# Mutating a minibinder against a Nostoc lactate/malate family dehydrogenase

Target sequence: MMSKTSKVGIIGAGNVGANVANALVLLGRCVRVVLFDRTLSKAEGQVWDIEDSIPLLKEMEILPSNQYEDLADSDIIIVTVGVQPKQGQSRLDILNENAEIMCSTIKELDRVAPNSIIIIVSNPVDVLTRIA

Starting binder sequence: QNERDVVIIKYKSDSDSDSDSEELEEKAERAAIKLSIKIVDFLLDNDLDFEKGLKKFAGEVGEGFIRKIPAEGVTAYINGKKLTAEEIVALVQ

Backbone model:
Amino acid sequence: MMSKTSKVGIIGAGNVGANVANALVLLGRCVRVVLFDRTLSKAEGQVWDIEDSIPLLKEMEILPSNQYEDLADSDIIIVTVGVQPKQGQSRLDILNENAEIMCSTIKELDRVAPNSIIIIVSNPVDVLTRIA
Amino acid sequence: QNERDVVIIKYKSDSDSDSDSEELEEKAERAAIKLSIKIVDFLLDNDLDFEKGLKKFAGEVGEGFIRKIPAEGVTAYINGKKLTAEEIVALVQ
Repeated sequence: MMSKTSKVGIIGAGNVGANVANALVLLGRCVRVVLFDRTLSKAEGQVWDIEDSIPLLKEMEILPSNQYEDLADSDIIIVTVGVQPKQGQSRLDILNENAEIMCSTIKELDRVAPNSIIIIVSNPVDVLTRIA
Repeated sequence: QNERDVVIIKYKSDSDSDSDSEELEEKAERAAIKLSIKIVDFLLDNDLDFEKGLKKFAGEVGEGFIRKIPAEGVTAYINGKKLTAEEIVALVQ
């Protein structure tokens, strides 16, 4: 007899990550969802919005986090990181910054959740494909 | 070495034109989010094993089903291999 406990992590609490989190809650097949953002208050705000909009969320736990350790033992981690253009940034500067963030993120996930399946959702950046 | 499964879902607008870029990018973004959820659902149905799930669909593709996949502006890869339309269909059943 197989019994599953499903934990899914989300890296990035921007628009994409928040929508992913909401869709996972509506799917209803996960026991635990961790919404991670380096800026904790951003993850907290998104989790609170989700909890307010779905009042019968009694059998799933959704947690905000800024600690990679909270993603430990996740079955699947969805990575949505990327930066918006900043004043004065070129397209190449944005690509390099996104590549550095992705590389750092994957290294942390290899440390805390080495057996998870990673799903990367991003605008196309050839450098990101090589890193992953 | 490290045999972790990695899925990459890329989304982009169809053109660099400013007139419709934002609307097309939002549509592609929503399709990428939907595909990511379908992949989660597929993995949960198949014990987190892409190979097991994809074997069930080898050689079978429904024509009308392919048209229902919001793949416009979205490209997906599993472990560096680009998914065909048939493989995307298998993921969403």

The target is a lactate/malate family dehydrogenase from Nostoc, or possibly one domain of it. The 93-residue binder pairs its first strand with the target's backbone from Ile118 to Ser122. Its first helix covers a hydrophobic surface that includes target Val16, Val20, Leu24 and Ile76, with target Arg29 at the edge.

All structures and binding outcomes here come from computation, not measurement. Each variant mutates the reference, meaning the best binder so far, which is initially the starting design.

## K12A

Binder Lys12, in a loop, rests against target Pro124. Does the binder attach better after K12A?

No, predicted binding is about as before. Alanine only grazes target Asn123, suggesting that the lysine's contact contributes little. The reference is unchanged.

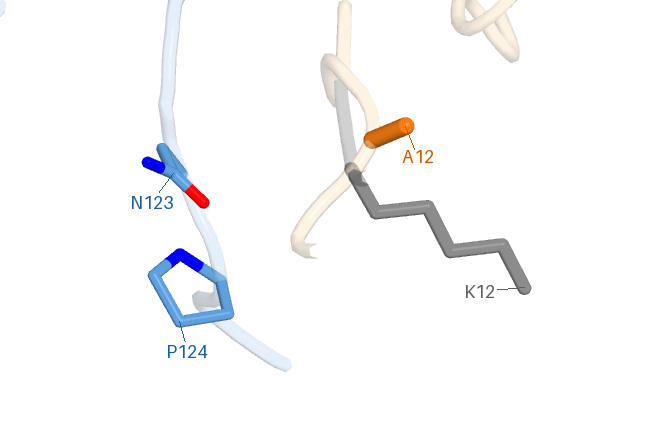
K12A beside target Asn123 and Pro124, with the old side chain gray, the new one orange and target residues blue. These views use one predicted model apiece and draw its polar contacts as dashes; the text counts only contacts that most of the models share.

## K10E

Binder Lys10, on the first strand, lightly touches target Ser122 and Pro124. Is K10E affinity-enhancing, affinity-reducing or neutral?

It is predicted to be neutral. Glutamate settles against target Pro124, but gains no salt bridge that might reward the charge reversal. The reference keeps lysine.

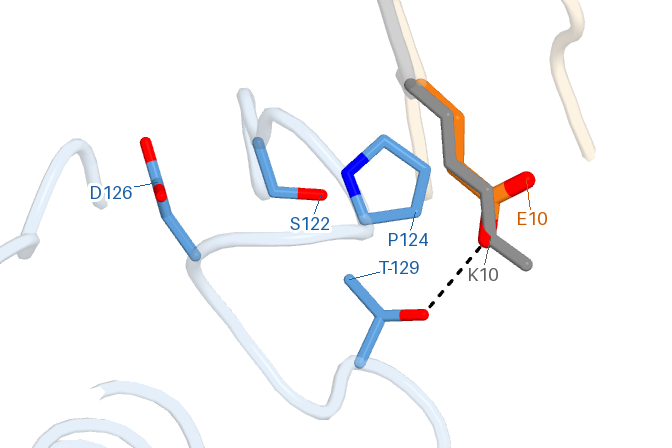
K10E with target Ser122, Pro124, Asp126 and Thr129.

## E29N

Binder Glu29, on the first helix, lies against target Val16. Is binding preserved in the E29N variant?

No, predicted binding is reduced, and glutamate stays. The shorter asparagine hardly reaches the valine, and its poorer fit in helices may add to the cost.

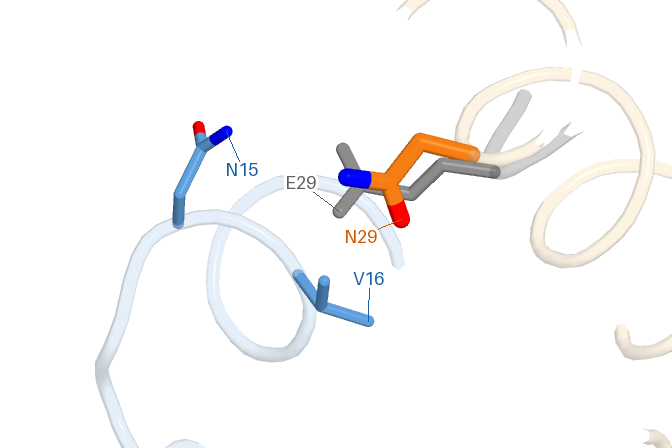
E29N near target Asn15 and Val16.

## L48M

Binder Leu48, in a loop, contacts target Asp75, Ile76 and Ile117. Does L48M make the binder attach better?

No, modelled attachment is much the same, so leucine remains. Methionine loses target Ile117 but keeps the other partners, apparently making an adequate hydrophobic substitute.

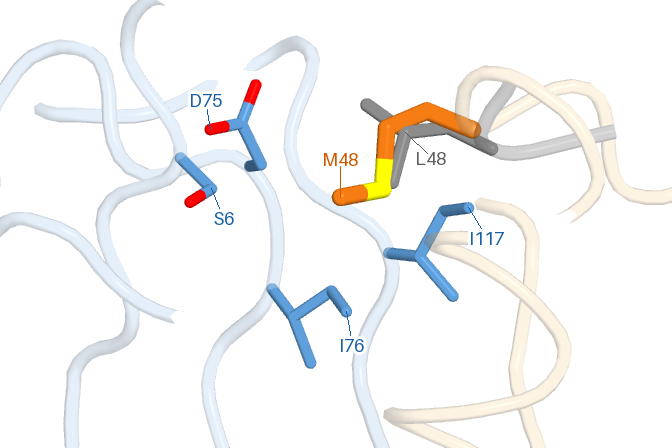
L48M among target Ser6, Asp75, Ile76 and Ile117.

## V6E and Y11K

Binder Val6, on the first strand, skims target Ile118 and Ile120. In the following loop, binder Tyr11 contacts target Val121, Ser122 and Asn123, pairing backbones with the serine. Do V6E and Y11K together enhance affinity, reduce it or leave it alone?

They greatly reduce predicted affinity and are dropped. The binder adopts a different pose, in which neither new residue makes steady target contact. Charges may be unwelcome along this largely hydrophobic strand, though neither mutation can be blamed alone.

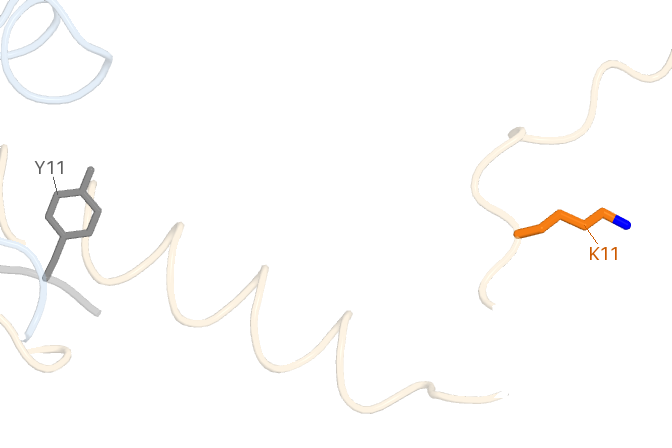
Y11K, with the old binder laid onto the new pose and no target residue close enough to draw.

## Y11P

Binder Tyr11 lies along target Val121 to Asn123, with a backbone hydrogen bond to target Ser122. Is binding preserved with Y11P?

It is preserved and improved in the prediction, and this variant becomes the reference. Proline gives up those contacts and rests on target Pro124. Binder Asn2, Phe50 and Ala85 gain contacts with target Asp110, Ile117 and Ile106, respectively, while binder Asp5 and Val7 lose some packing. The rigid ring may shape the loop so that the whole binder seats better.

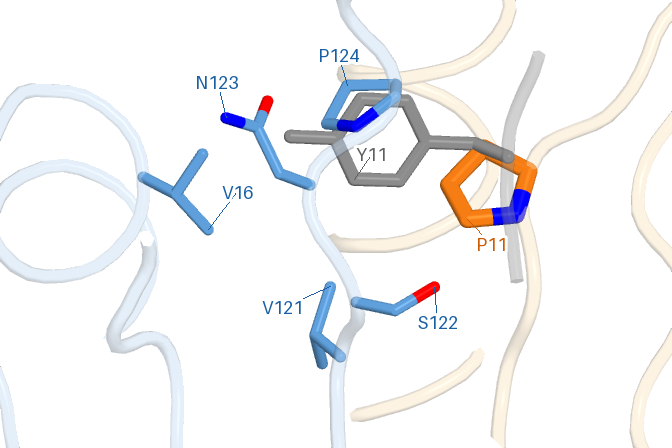
Y11P with target Val16 and Val121 through Pro124.

## L43T and A85M

Binder Leu43, on the first helix, touches target Ile76 and Ile117. Binder Ala85, on the third, touches target Ile106 and Lys107. Does the binder attach better after L43T and A85M?

No, it is predicted to attach far less well, and neither mutation is kept. Threonine retains only target Ile76, and methionine finds no stable partner. Lost hydrophobic coverage, excess bulk in place of alanine, or both could be responsible.

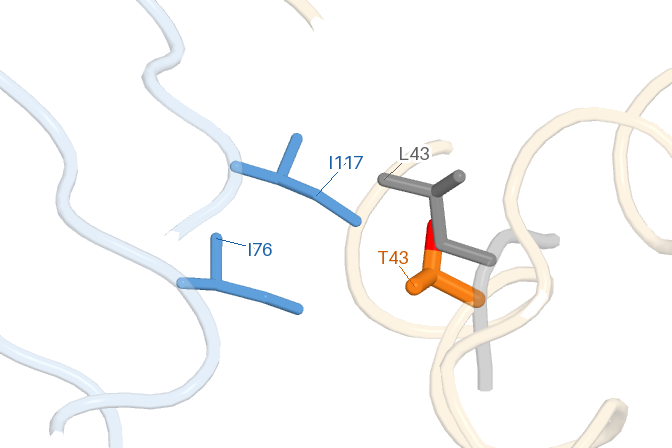
L43T beside target Ile76 and Ile117.

## D41S

Binder Asp41, on the first helix, touches target Leu27 and holds target Arg29 through a salt bridge and a backbone hydrogen bond. Is D41S enhancing, reducing or neutral for affinity?

It is computed to be neutral, and aspartate stays. Serine keeps only the backbone hydrogen bond. The salt bridge seems dispensable in this reference, perhaps because binder Asp45 also pairs with the arginine.

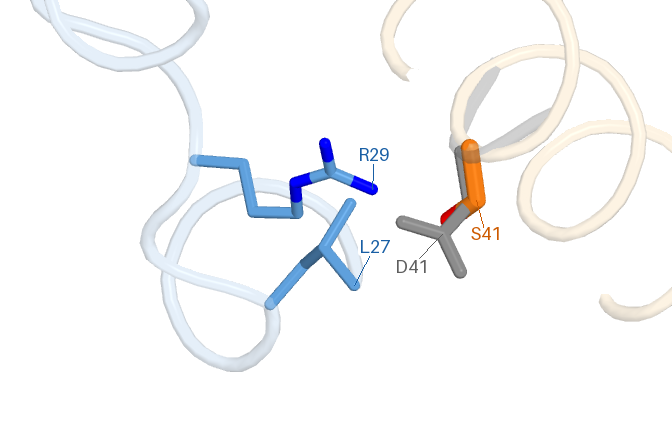
D41S near target Leu27 and Arg29.

## R4T and V89R

Binder Arg4, in the opening loop, forms a salt bridge with target Asp110, hydrogen-bonds to target Leu109, Ala113 and Ser116, and touches target Pro114 and Ile118. Binder Val89, on the third helix, meets target Ala99, Met102 and Cys103. Is binding preserved with R4T and V89R?

No, predicted binding falls sharply, and both are discarded. Threonine bonds to the backbone of target Pro114 and touches target Ile118 but lacks the salt bridge, while the new arginine makes no lasting contact. Losing either the polar network or the hydrophobic packing could explain the drop.

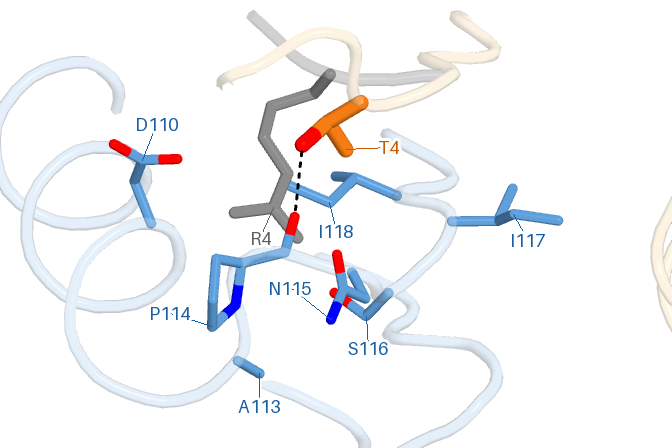
R4T with target Asp110 and Ala113 through Ile118.

## N2I and S13I

Binder Asn2 leans on target Asp110, while binder Ser13 has no consistent target contact. Both sit in loops. Does the binder attach better after N2I and S13I?

Yes, it is predicted to attach better, and both mutations join Y11P in the reference. Binder Ile2 still touches target Asp110, and binder Ile13 now reaches target Pro124. That added nonpolar contact is a plausible reason, but the mutations' contributions cannot be separated.

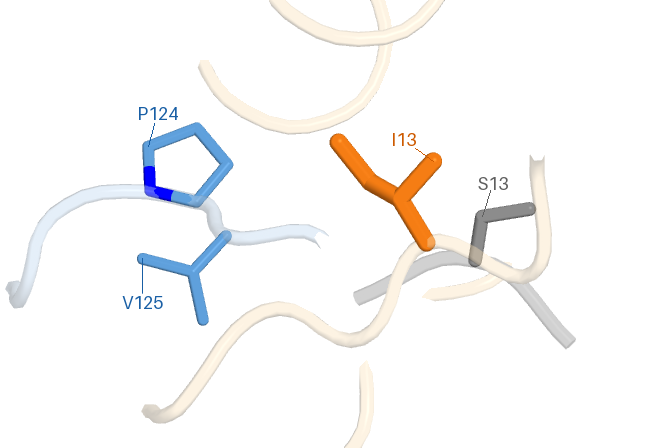
S13I beside target Pro124 and Val125.

## D41S and L54Y

Binder Asp41 has its salt bridge and backbone hydrogen bond to target Arg29. Binder Leu54, on the second helix, has no regular target partner. Are D41S and L54Y together affinity-enhancing, affinity-reducing or neutral?

They are strongly affinity-reducing in the model and are not kept. Serine merely rests against the arginine, and tyrosine forms no steady target contact. The pose shifts, separating binder Ala85 from target Ile106 and Lys107. The larger ring might disturb the binder's own packing, compounding the lost salt bridge.

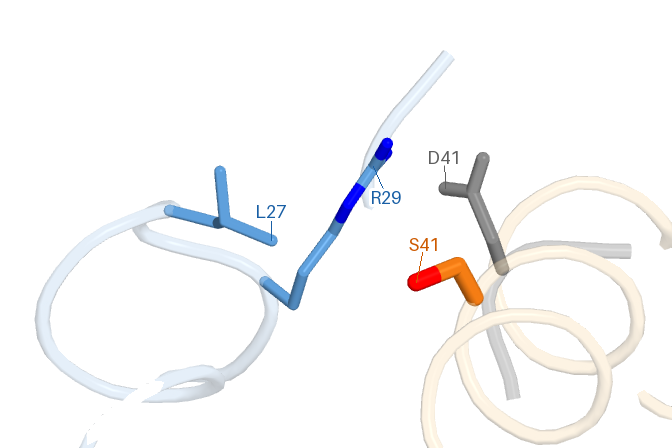
D41S with target Leu27 and Arg29.

## R4H

Binder Arg4 pairs with target Asp110, bonds to the backbone of target Ala113, Pro114 and Ser116, and touches target Ile118. Is binding preserved in the R4H variant?

No, modelled binding is greatly reduced, so arginine remains. Histidine hydrogen-bonds to target Asp110 and Ser116 and keeps the packing, but loses the salt bridge and part of the backbone network. Being shorter and mostly uncharged, it probably cannot do arginine's job.

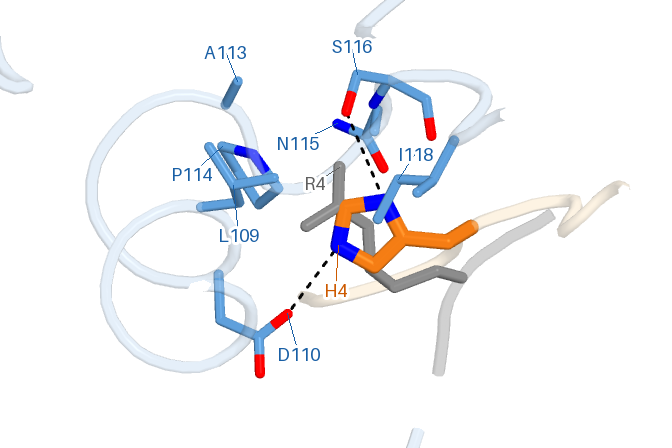
R4H with target Asp110, Ala113, Pro114, Ser116 and Ile118.

## D41S

In the reference that now carries N2I and S13I, binder Asp41 still bonds to target Arg29. Does D41S alone improve attachment?

No, the binder is predicted to attach less well, and aspartate is retained. Serine only brushes target Leu27 and Arg29. This time the backbone hydrogen bond disappears too, which may explain why a previously neutral mutation now costs something. The loss is smaller than with L54Y included, suggesting that the tyrosine adds harm.

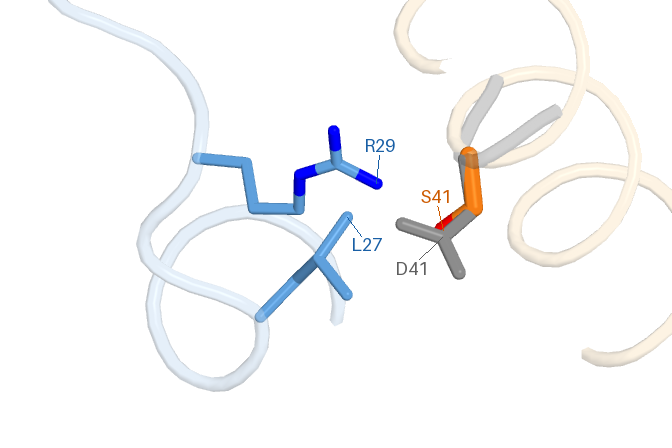
D41S alongside target Leu27 and Arg29.

## D5E and P11I

In the loops flanking the first strand, binder Asp5 pairs backbones with target Ile118, and binder Pro11 rests on target Pro124. Do D5E and P11I raise affinity, lower it or make no difference?

They lower predicted affinity by a wide margin, and the reference stands. Glutamate keeps the pairing and adds contact with target Ile117, while isoleucine bonds to the backbone of target Ser122 and touches target Asn123. Binder Phe50 and Ala85 lose their packing, however, so the local gains may cost fit elsewhere.

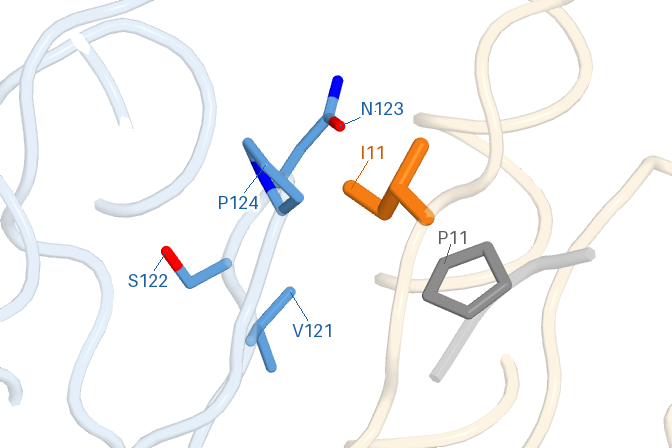
P11I along target Val121 through Pro124.

## P11F

Binder Pro11 sits against target Pro124. Is binding preserved when P11F is the only mutation?

No, computed binding is much reduced, and proline stays. Phenylalanine recovers the original tyrosine's contacts with target Val121 to Asn123, including the backbone hydrogen bond. Meanwhile binder Ile9, Phe50 and Ala85 lose target Ile119, Ile117 and Ile106, respectively. This supports the idea that proline helps through overall seating.

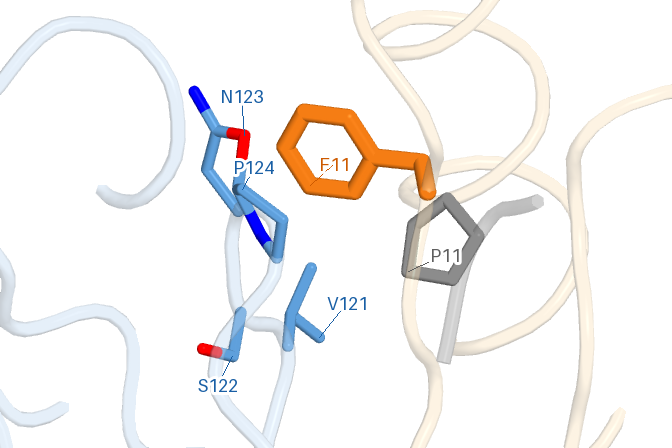
P11F along target Val121 through Pro124.

## I8Y

Binder Ile8, on the first strand, lies against target Ile120. Does the binder attach better after I8Y?

No, predicted attachment is far weaker, and the mutation is dropped. Tyrosine keeps that contact and adds a hydrogen bond to the backbone of target Val125. Yet binder Ala85, Ile88 and Gln93 lose target Lys107, Ile120 and Leu95, respectively, as though the ring crowds out the third helix.

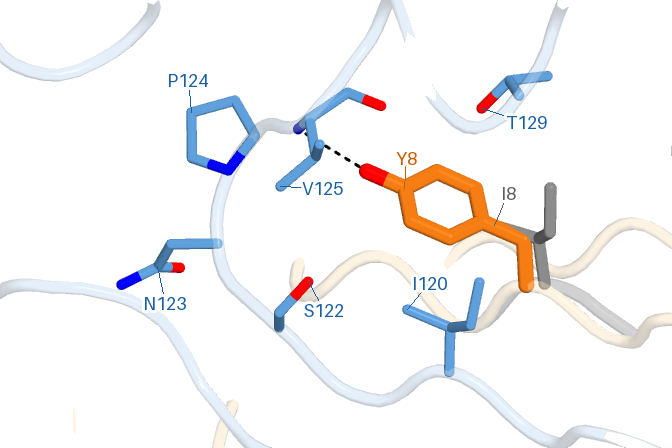
I8Y near target Ile120, Ser122 through Val125, and Thr129.

## F50I

Binder Phe50, on the second helix, covers target Ile117. Is F50I affinity-enhancing, affinity-reducing or neutral?

It is predicted to be strongly affinity-reducing, so phenylalanine remains. Isoleucine scarcely reaches target Ile117, and binder Ala85 also loses its contacts. The smaller, branched side chain probably fails to fill the ring's space.

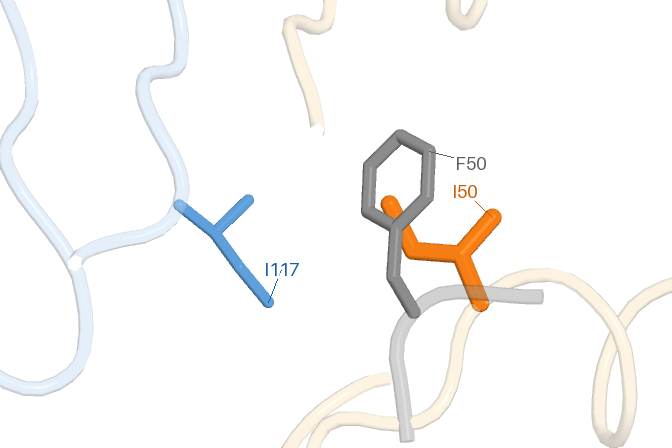
F50I beside target Ile117.

## I9L

Binder Ile9, on the first strand, touches target Ile119 and makes backbone hydrogen bonds with target Ile120 and Ser122. Is binding preserved with I9L?

No, predicted binding is reduced, and isoleucine is kept. Leucine makes the same contacts, so these do not explain the result. Isoleucine's greater preference for strands is one possibility.

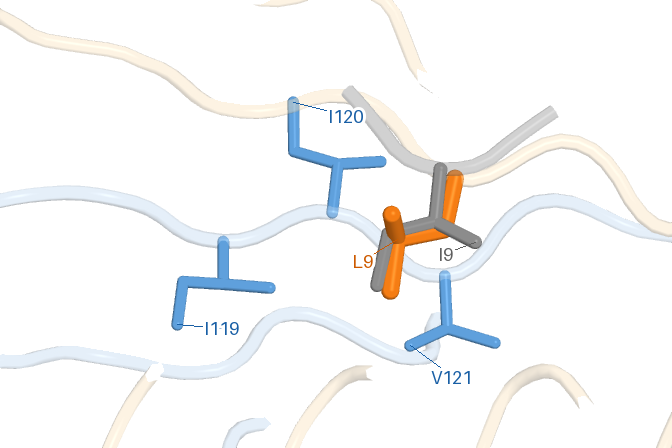
I9L with target Ile119, Ile120 and Val121.

## The resulting design

The best design carries N2I, Y11P and S13I. It is predicted to bind far better than the starting design, and its interface is modelled with confidence.

Final binder sequence: QIERDVVIIKPKIDSDSDSDSEELEEKAERAAIKLSIKIVDFLLDNDLDFEKGLKKFAGEVGEGFIRKIPAEGVTAYINGKKLTAEEIVALVQ

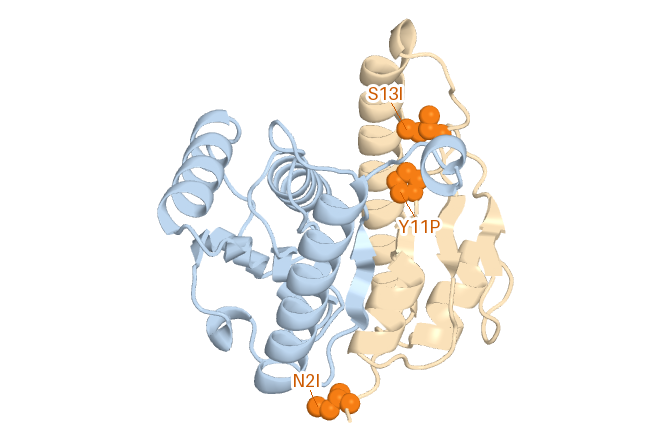
The final complex, with the target pale blue, the binder pale orange and side chains that differ from the start as orange spheres.

## What this target wants from a binder

The predictions favor a strand paired with target Ile118 to Ser122, with isoleucines at binder positions 8 and 9. Ahead of that strand, they favor the long, positive binder Arg4, which reaches both target Asp110 and the nearby loop backbone. After it, they favor rigid binder Pro11 against target Pro124. Isoleucines at binder positions 2 and 13 are favored as a pair.

Around the strand, the favored design covers hydrophobic surface, with aromatic binder Phe50 on target Ile117 and the long side chain of binder Glu29 on target Val16. It also keeps nonpolar binder Leu43, Ala85 and Val89, although the evidence for these comes from paired mutations. An acidic binder residue 41 is the safer partner for target Arg29, while binder positions 10, 12 and 48 tolerate the substitutions tried.

The predictions argue against shortening binder residues 4, 29 or 50, placing tyrosine at binder positions 8 or 54, or replacing binder Pro11. A new local hydrogen bond is no guarantee of progress, since several variants gain one while losing contacts from the second or third helix, and their predicted binding is much weaker.